Substitutions in a minibinder against a bacterial DUF4145 domain-containing protein

The target was a DUF4145 domain-containing protein from bacteria.

Target sequence: MSPEIVAWISQQAPGFAQLSLEERNAIADFSMIWSFFEGTRLGGSGGMQRIGQFSEGLEAQGVIGGCGINTYLPYLKQRYIENGQLNYRFHHLHIDRSGNPPEIIDALQNDNASEKTKLIGCLGIIFRLRNNLFHGEKWHYELREQEQNFSNATSFLLRCMQAAG

Starting minibinder: GVEELEKIFEDIEEFKEILKELIKLVPDNPDLLAYLEIFLEFLEKQYKKYKKKFLEDPYDEDFQESLKSLFESGSFVFIVLFLMVKIDLQ

Backbone model:
Amino acid sequence: MSPEIVAWISQQAPGFAQLSLEERNAIADFSMIWSFFEGTRLGGSGGMQRIGQFSEGLEAQGVIGGCGINTYLPYLKQRYIENGQLNYRFHHLHIDRSGNPPEIIDALQNDNASEKTKLIGCLGIIFRLRNNLFHGEKWHYELREQEQNFSNATSFLLRCMQAAG
Amino acid sequence: GVEELEKIFEDIEEFKEILKELIKLVPDNPDLLAYLEIFLEFLEKQYKKYKKKFLEDPYDEDFQESLKSLFESGSFVFIVLFLMVKIDLQ
């Protein structure tokens, strides 16, 4: 094992060990399922363009209704909208780092958005969660009490992959 | 460049070897074994796929981006699973 990998693991270990079993499992599940989704459905690269292409494919098949938007999107609205406005948790997604895709805000704030726009918005939020998890330091304070966030994202990704066949 | 890509393949080979050793350390934890075995199988399939693409055209930009993305996500999963084994052994 390279010294760089050993050093990184040693730095992360105390924070990860402080998480509950449920929180650790949710992180493992999400990171593995995102990797499968990215590798098998997005052509190996997770970006908003590839998410759009995936979503257009599901639209052409007529299967977006099987993805579970009607369950997952209400959870996202509850998490990211307070008093009709986007809250601090939404701003911590940093969607500007992925090009400010309009589908994310449109899905959260426009009930009349198309099914495709809602799908892209949900997957875009998950892509931002993945980037914050993989690139940022979330191992100690930011990962606590996020079990439901990761579990709901994982369930949505699974349904999207099942709908795609 | 190409040297960066070759380092990625070396690191993935190391991840696979370590995963094989981790599997031996937790024989009584079927859920953790499932994580490790499923991930090892995923890495082996992705490694074979991208190694073939590397030999065909290492300068393809889509290939390079995809390999780097696999390495980023795969490194994170590896670290999570490594830590889960460490905790299980305490």
């Amino acid at each position: 094992m390279s010294p760089e990998i050993v050093a990184w693991i040693s730095q992360q270990a105390p924070g990860f060990a402080q998480l509950s079993l449920e929180e650790r499992n949710a992180i493992a599940d999400f990171s593995m399922i995102w990797s499968f989704f990215e590798g098998t459905r997005l052509g190996g690269s997770g970006g908003m363009q590839r998410i759009g292409q995936f979503s257009e494919g599901l639209e052409a098949q007529g299967v977006i209704g099987g993805c579970g938007i009607n369950t997952y999107l209400p959870y996202l609205k509850q998490r990211y909208i307070e008093n009709g406005q986007l809250n601090y948790r939404f701003h911590h997604l940093h969607i500007d780092r992925s090009g400010n895709p309009p589908e994310i805000i449109d899905a959260l704030q426009n009930d009349n958005a198309s099914e495709k726009t809602k799908l892209i918005g949900c997957l875009g939020i998950i892509f931002r969660l993945r980037n914050n998890l993989f690139h940022g330091e979330k191992w100690h304070y930011e990962l606590r009490e996020q079990e439901q966030n990761f579990s709901n994202a994982t369930s949505f990704l699974l349904r999207c992959m099942q709908a795609a066949g | 460049g190409v040297e960066e890509l070759e380092k990625i393949f070396e690191d993935i080979e190391e991840f696979k070897e370590i995963l094989k050793e981790l599997i031996k350390l937790v024989p009584d934890n079927p859920d953790l074994l499932a994580y490790l075995e499923i991930f090892l199988e995923f890495l082996e399939k992705q490694y074979k796929k991208y190694k073939k693409k590397f030999l065909e055209d290492p300068y393809d930009e889509d290939f390079q981006e995809s390999l780097k993305s696999l390495f980023e996500s795969g490194s994170f999963v590896f670290i999570v699973l490594f830590l889960m084994v460490k905790i299980d052994l305490q």

All structures and binding effects described here were computed rather than measured.

The first round changed binder Phe39 to Leu, which was predicted to destabilize the complex severely. Phe39, on the second helix, had only grazed the target's Met32, yet the variant could not be placed reliably on the target. So faint a contact did not explain the loss. The starting design remained the template.

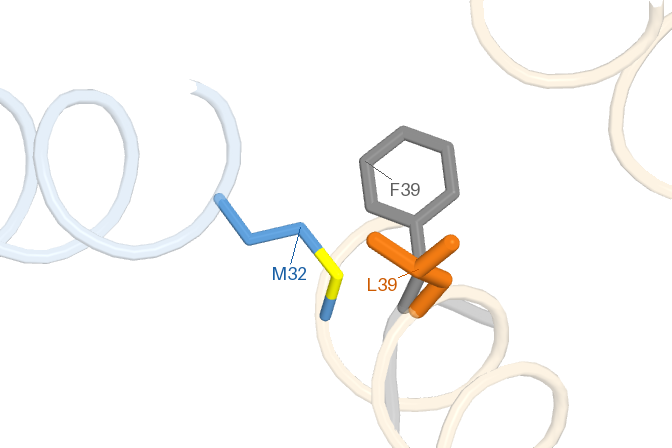
Phe39 to Leu, laid onto the earlier pose near target Met32, with the old side chain gray, the new one orange and target residues blue. Throughout, dashed lines are the polar contacts of just the one model drawn; the text counts only contacts that most of the models share.

Binder Tyr35 to Arg, on the same helix, was predicted to stabilize the complex. Tyrosine had rested against the target's Ala28, Asp29 and Met32 and hydrogen-bonded to Asp29. Arginine gave up Ala28, kept Met32, reached Asn25 and formed a salt bridge with Asp29, while binder Met84 also met Asn25. Pairing the acid with a positive charge probably helped. This variant became the template.

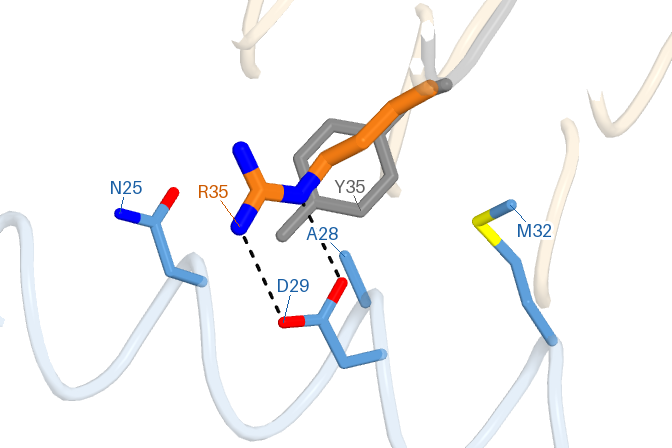
Tyr35 to Arg, with target Asn25, Ala28, Asp29 and Met32.

Next came Glu14 to Leu in the binder's first helix, and the prediction was a destabilized complex. Both side chains touched the target's Met1, but only glutamate could hydrogen-bond to the backbone of Ser2. Losing that polar link was the likely cost, and Glu14 stayed.

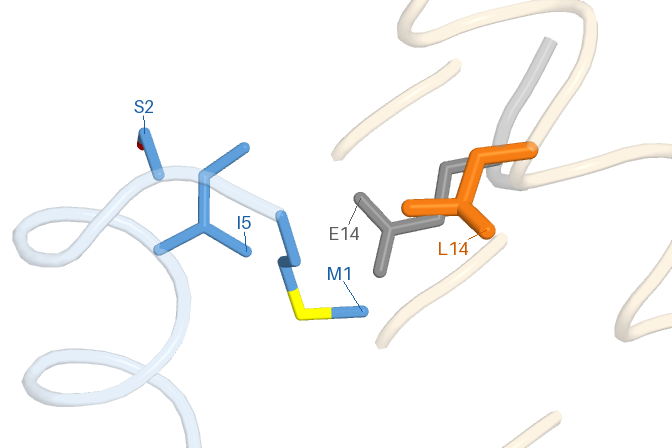
Glu14 to Leu, with target Met1, Ser2 and Ile5.

Round four combined binder Lys49 to Tyr, Ser66 to Asp, Phe76 to Arg and Leu83 to Gln, which together were predicted to destabilize the complex greatly. No trustworthy bound arrangement emerged. In the template, Lys49 and Ser66 had hydrogen-bonded to the backbone of target Gly39 and Gly43, respectively. Phe76 had sat among the target's Ile27, Ser31, Leu133, Phe134 and Trp139, and Leu83 against its Gln12, Ala13 and Phe16. Putting polar groups into these largely nonpolar sites was a plausible cause, but no single substitution could be blamed. All were dropped.

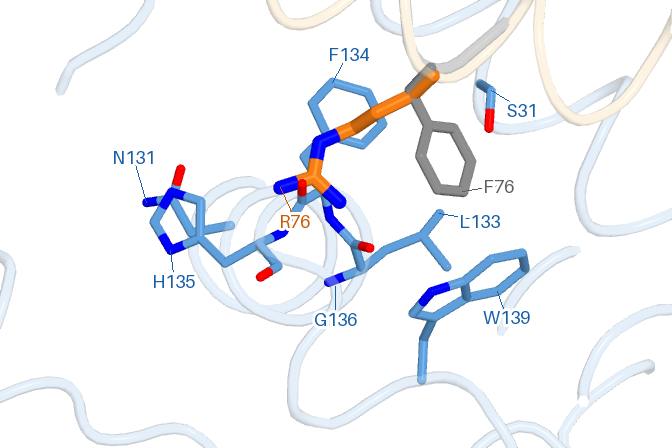
Phe76 to Arg, laid onto the earlier pose, with target Ser31, Leu133, Phe134, His135 and Trp139 among the residues drawn.

Binder Phe15 to Trp left the predicted stability about the same. Phenylalanine, on the first helix, had leaned on the target's Ile5, which the larger ring only brushed. Binder Ser69 picked up a contact with target Ser45, but there was no net benefit and the template stood.

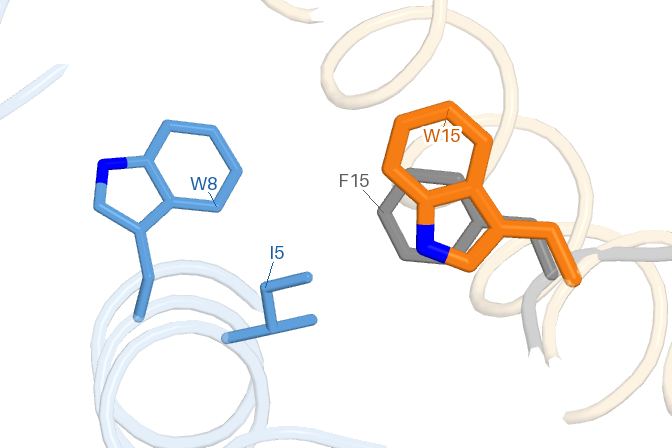
Phe15 to Trp, with target Ile5 and Trp8.

Changing Tyr50 to Thr in the binder's second helix was also predicted to be neutral. Tyrosine had skimmed the target's loop at Gly43 and Gly44, and threonine made no lasting contact. Nearby, binder Leu70 gained target Glu38 and Gly44, binder Ser73 switched a hydrogen bond from target Ser35 to Arg130, and binder Glu65 left target Ser45. These shifts may have canceled out. Tyr50 was kept.

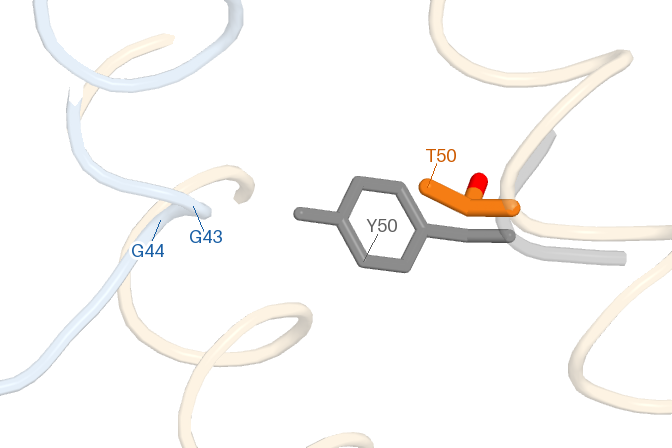
Tyr50 to Thr, with target Gly43 and Gly44.

With binder Ile18 to Thr, the modelled complex was neither stabilized nor destabilized. The smaller, more polar side chain nearly lost isoleucine's contact with target Met1, while binder Ser69 again reached target Ser45. This first-helix contact seemed to matter little, and the substitution was not adopted.

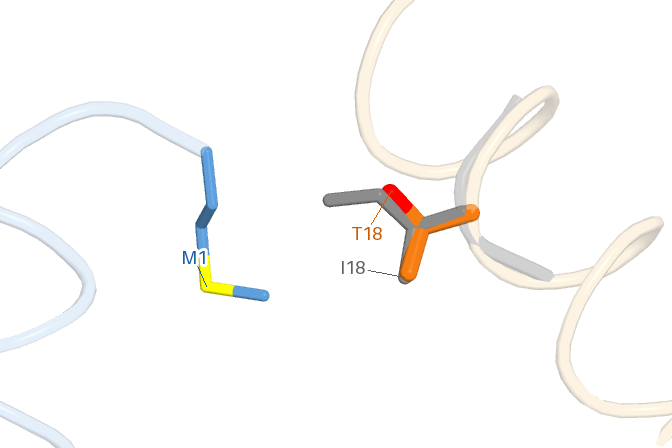
Ile18 to Thr, with target Met1.

Round eight tried binder Phe15 to Gln, with no real change in predicted stability. Like tryptophan, glutamine made only glancing contact with target Ile5. That both were tolerated suggested that close packing here contributed little. Phe15 stayed.

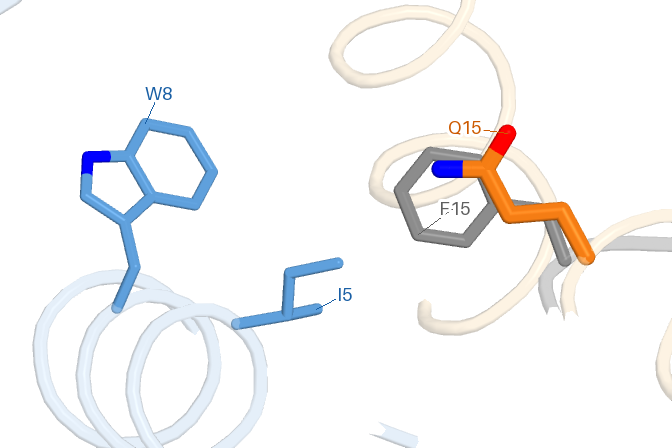
Phe15 to Gln, with target Ile5 and Trp8.

Ile79 to Lys, on the binder's third helix, was predicted to stabilize the complex. Isoleucine had contacted the target's Trp8 and Ile9, and lysine kept both and extended to Ile5. It formed no salt bridge, so the gain may have come from its long, flexible hydrocarbon stem. Elsewhere, binder Val80 took over target Ile27 from Phe76, binder Leu83 reached target Trp8, and binder Ser73 lost its hydrogen bond to target Ser35. Lys79 joined Arg35 in the template.

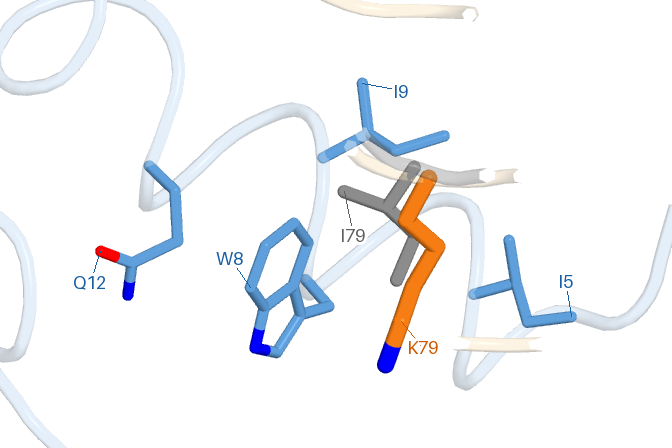
Ile79 to Lys, with target Ile5, Trp8, Ile9 and Gln12.

For binder Val77 to Glu, strong destabilization was predicted. Valine had fitted against the target's Ser31 and Met32, whereas the variant had no dependable binding position. A larger, charged side chain probably could not be buried against that helix without a partner. Val77 was retained.

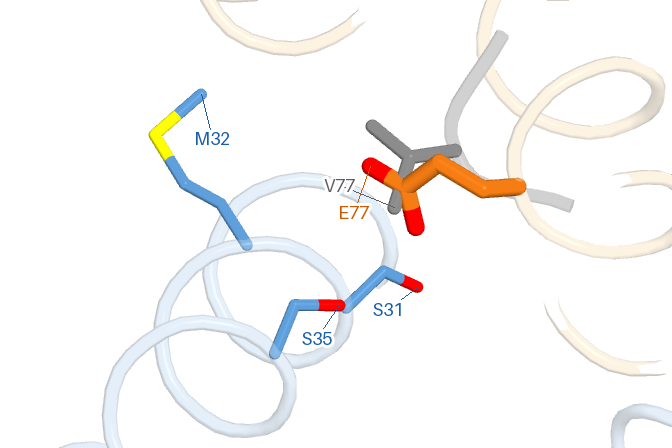
Val77 to Glu, with target Ser31, Met32 and Ser35.

Round eleven brought binder Ser69 to Lys, Ser73 to Ile, Phe76 to Trp and Leu83 to Met, a set predicted to destabilize the complex heavily. Both serines had hydrogen-bonded to target Glu38. Those bonds vanished, and Lys69 put its positive charge near the target's Arg130. Trp76 hydrogen-bonded to target Ser31 and touched Trp139 but lost Trp8. Met83 held only target Phe16, where leucine had also reached Trp8, Ile9 and Ala13. Lost hydrogen bonds, repulsion and poorer packing could each have contributed. The template was unchanged.

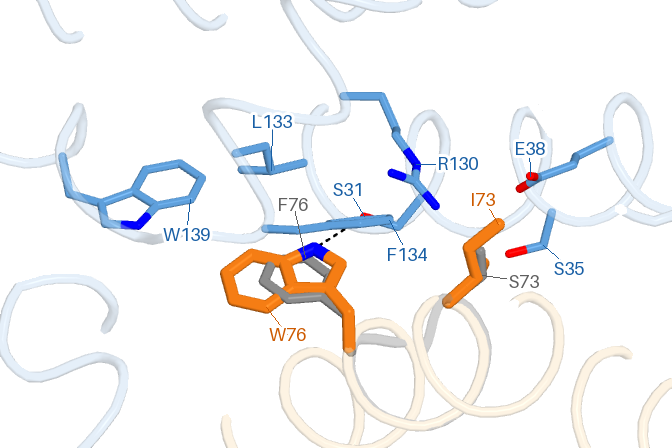
Phe76 to Trp and Ser73 to Ile, with target Ser31, Ser35, Glu38, Arg130, Leu133, Phe134 and Trp139.

Round twelve combined binder Lys16 to Met, Phe39 to Met, Ser73 to Asn and Leu83 to Met, and these were predicted to stabilize the complex. Binder position 16 had no persistent target contact either way. Met39 settled against the target's Met32, which phenylalanine had scarcely reached. Asn73 kept serine's hydrogen bond to target Glu38 and its contact with Phe134, adding a hydrogen bond to Arg130 and a contact with Ser35.

Binder Met83 this time lay against the target's Trp8, Gln12, Ala13 and Phe16, trading leucine's Ile9 contact for Gln12, so its fit apparently depended on its neighbors. Binder Arg35 and Glu72 also gained packing with target Met32 and His135, respectively. The credit could not be divided among the substitutions, and all four entered the template.

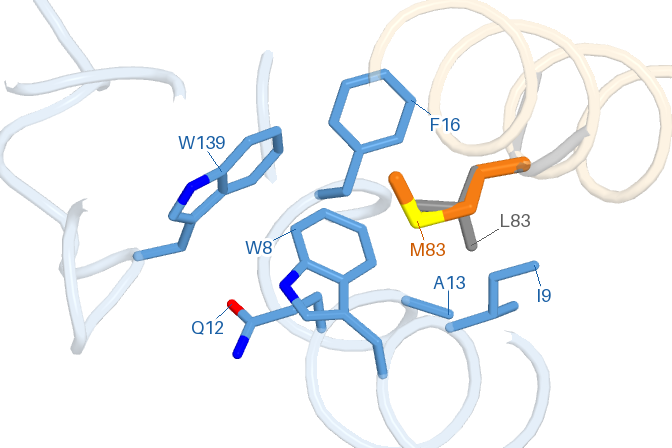
Leu83 to Met, with target Trp8, Ile9, Gln12, Ala13, Phe16 and Trp139.

Binder Met83 to Phe was predicted to destabilize the complex sharply. The ring kept the target's Ala13 and Phe16 and gained Ile9, but lost Trp8 and Gln12. Binder Phe76 also came away from target Trp8, and binder Val80 from target Ile27. A rigid aromatic group probably fitted poorly and disturbed the surrounding packing. Met83 stayed.

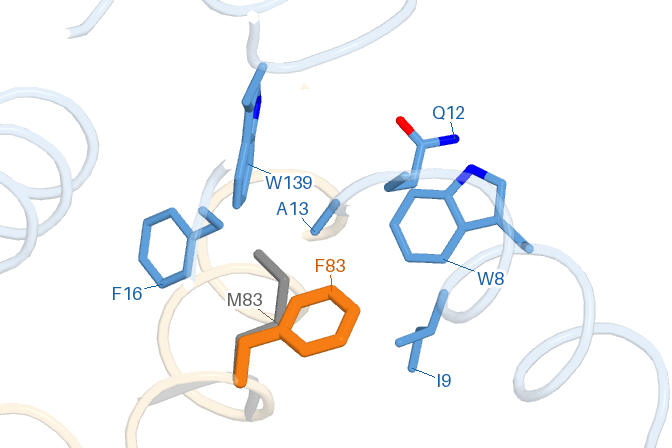
Met83 to Phe, with target Trp8, Ile9, Gln12, Ala13, Phe16 and Trp139.

Predicted stability hardly moved with binder Met39 to Tyr. Tyrosine kept the contact with target Met32, added Ser35 and Phe36, and hydrogen-bonded to Ser35. The position evidently had room for a ring, but the extra contacts brought no computed advantage, and Met39 was kept.

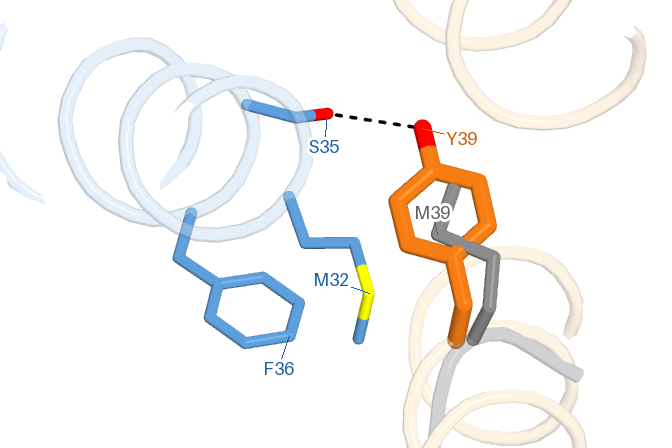
Met39 to Tyr, with target Met32, Ser35 and Phe36.

Glu65 to Lys, on the binder's third helix, had no clear effect on predicted stability. Either side chain touched Ser45 in a target loop, although binder Glu72 lost its packing with target His135. Charge seemed unimportant at position 65, and the template stood.

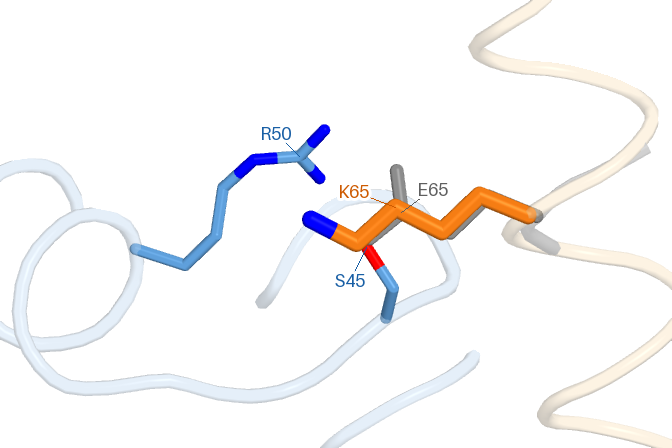
Glu65 to Lys, with target Ser45 and Arg50.

Binder Glu72 to Gln was predicted to leave the complex about as stable as before. Glutamate had formed a salt bridge with the target's Arg130 and had both touched and hydrogen-bonded to His135. Glutamine made only a hydrogen bond to Arg130, which apparently sufficed. Glu72 remained.

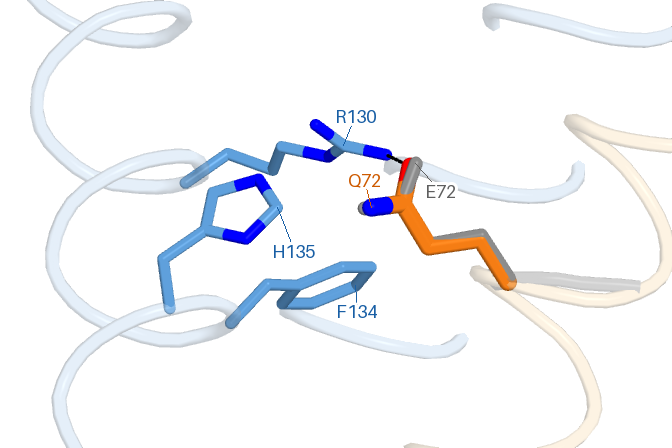
Glu72 to Gln, with target Arg130, Phe134 and His135.

Shortening binder Glu65 to Asp was likewise neutral in the prediction. Aspartate hardly reached target Ser45, and binder Glu72 again lost its packing with target His135. Together with the lysine result, this suggested a permissive position. The substitution was not kept.

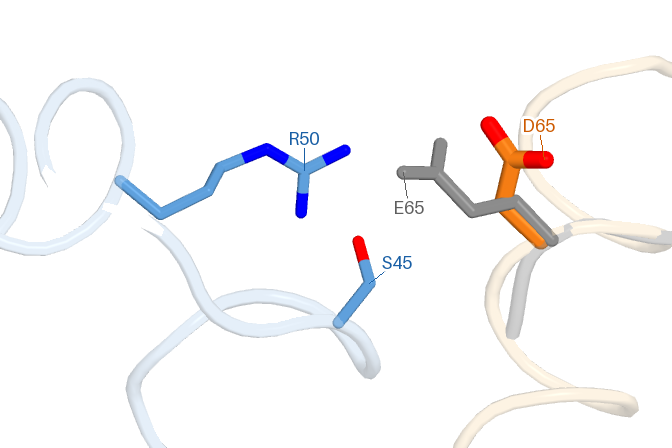
Glu65 to Asp, with target Ser45 and Arg50.

Binder Lys79 to Met made no appreciable difference to predicted stability. Methionine covered the same target residues, Ile5, Trp8 and Ile9, while binder Glu72 lost its packing with target His135. This supported the inference that reach and flexibility, more than charge, had helped at position 79. Lys79 stayed.

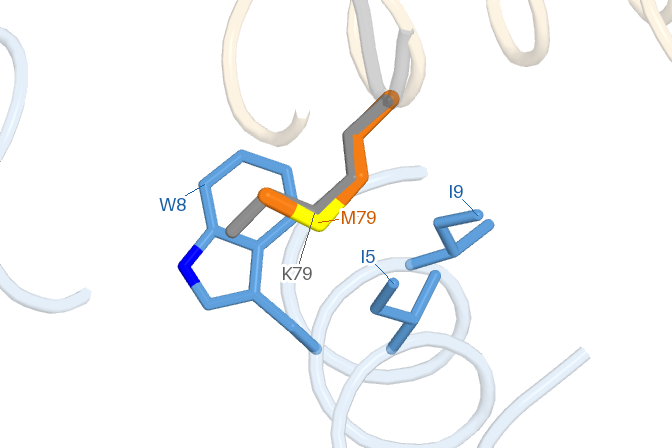
Lys79 to Met, with target Ile5, Trp8 and Ile9.

The best design was the template from round twelve, carrying Lys16 to Met, Tyr35 to Arg, Phe39 to Met, Ser73 to Asn, Ile79 to Lys and Leu83 to Met. It was predicted to form a far more stable complex than the starting design, with a confidently modelled interface.

Final minibinder: GVEELEKIFEDIEEFMEILKELIKLVPDNPDLLARLEIMLEFLEKQYKKYKKKFLEDPYDEDFQESLKSLFENGSFVFKVLFMMVKIDLQ

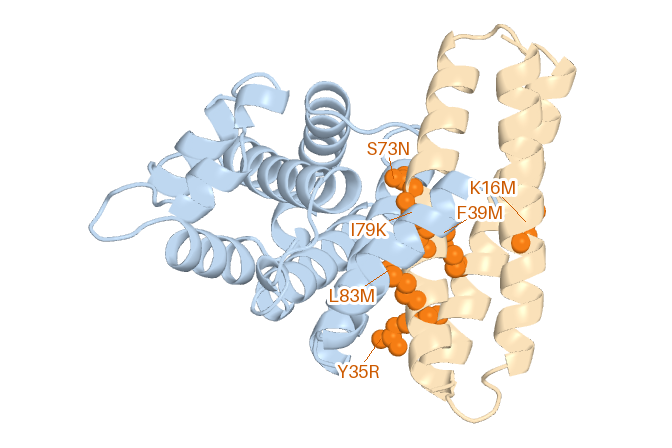
The final complex, with the target pale blue, the binder pale orange and side chains differing from the start as orange spheres.

Overall, the predictions favored a mostly nonpolar face on the binder's third helix. Binder Phe76 lay against the target's Trp8, Leu133, Phe134 and Trp139, and compact Val77 against its Ser31 and Met32. Binder position 79 suited a long, flexible lysine or methionine across target Ile5, Trp8 and Ile9, and position 83 suited methionine or leucine by target Ala13 and Phe16. Binder Val80, Met84 and Ile87 around target Phe16, and Ile38 and Phe42 by target Phe36, completed the packing but were never varied.

Around that core, the predictions favored matched polar partners: binder Arg35 for target Asp29, and binder Glu14 for the backbone at the start of the target chain. The best design also had hydrogen-bonding side chains at binder positions 69, 72 and 73 facing target Glu38 and Arg130, with glutamate or glutamine serving at 72. Binder position 39 accepted methionine or tyrosine, while 15, 18, 50 and 65 tolerated the changes tried.

The predictions argued against leucine at binder positions 14 and 39, glutamate at 77 and phenylalanine at 83. Arginine or tryptophan at 76, glutamine at 83 and lysine near target Arg130 also looked risky, though they appeared only in combination with other substitutions.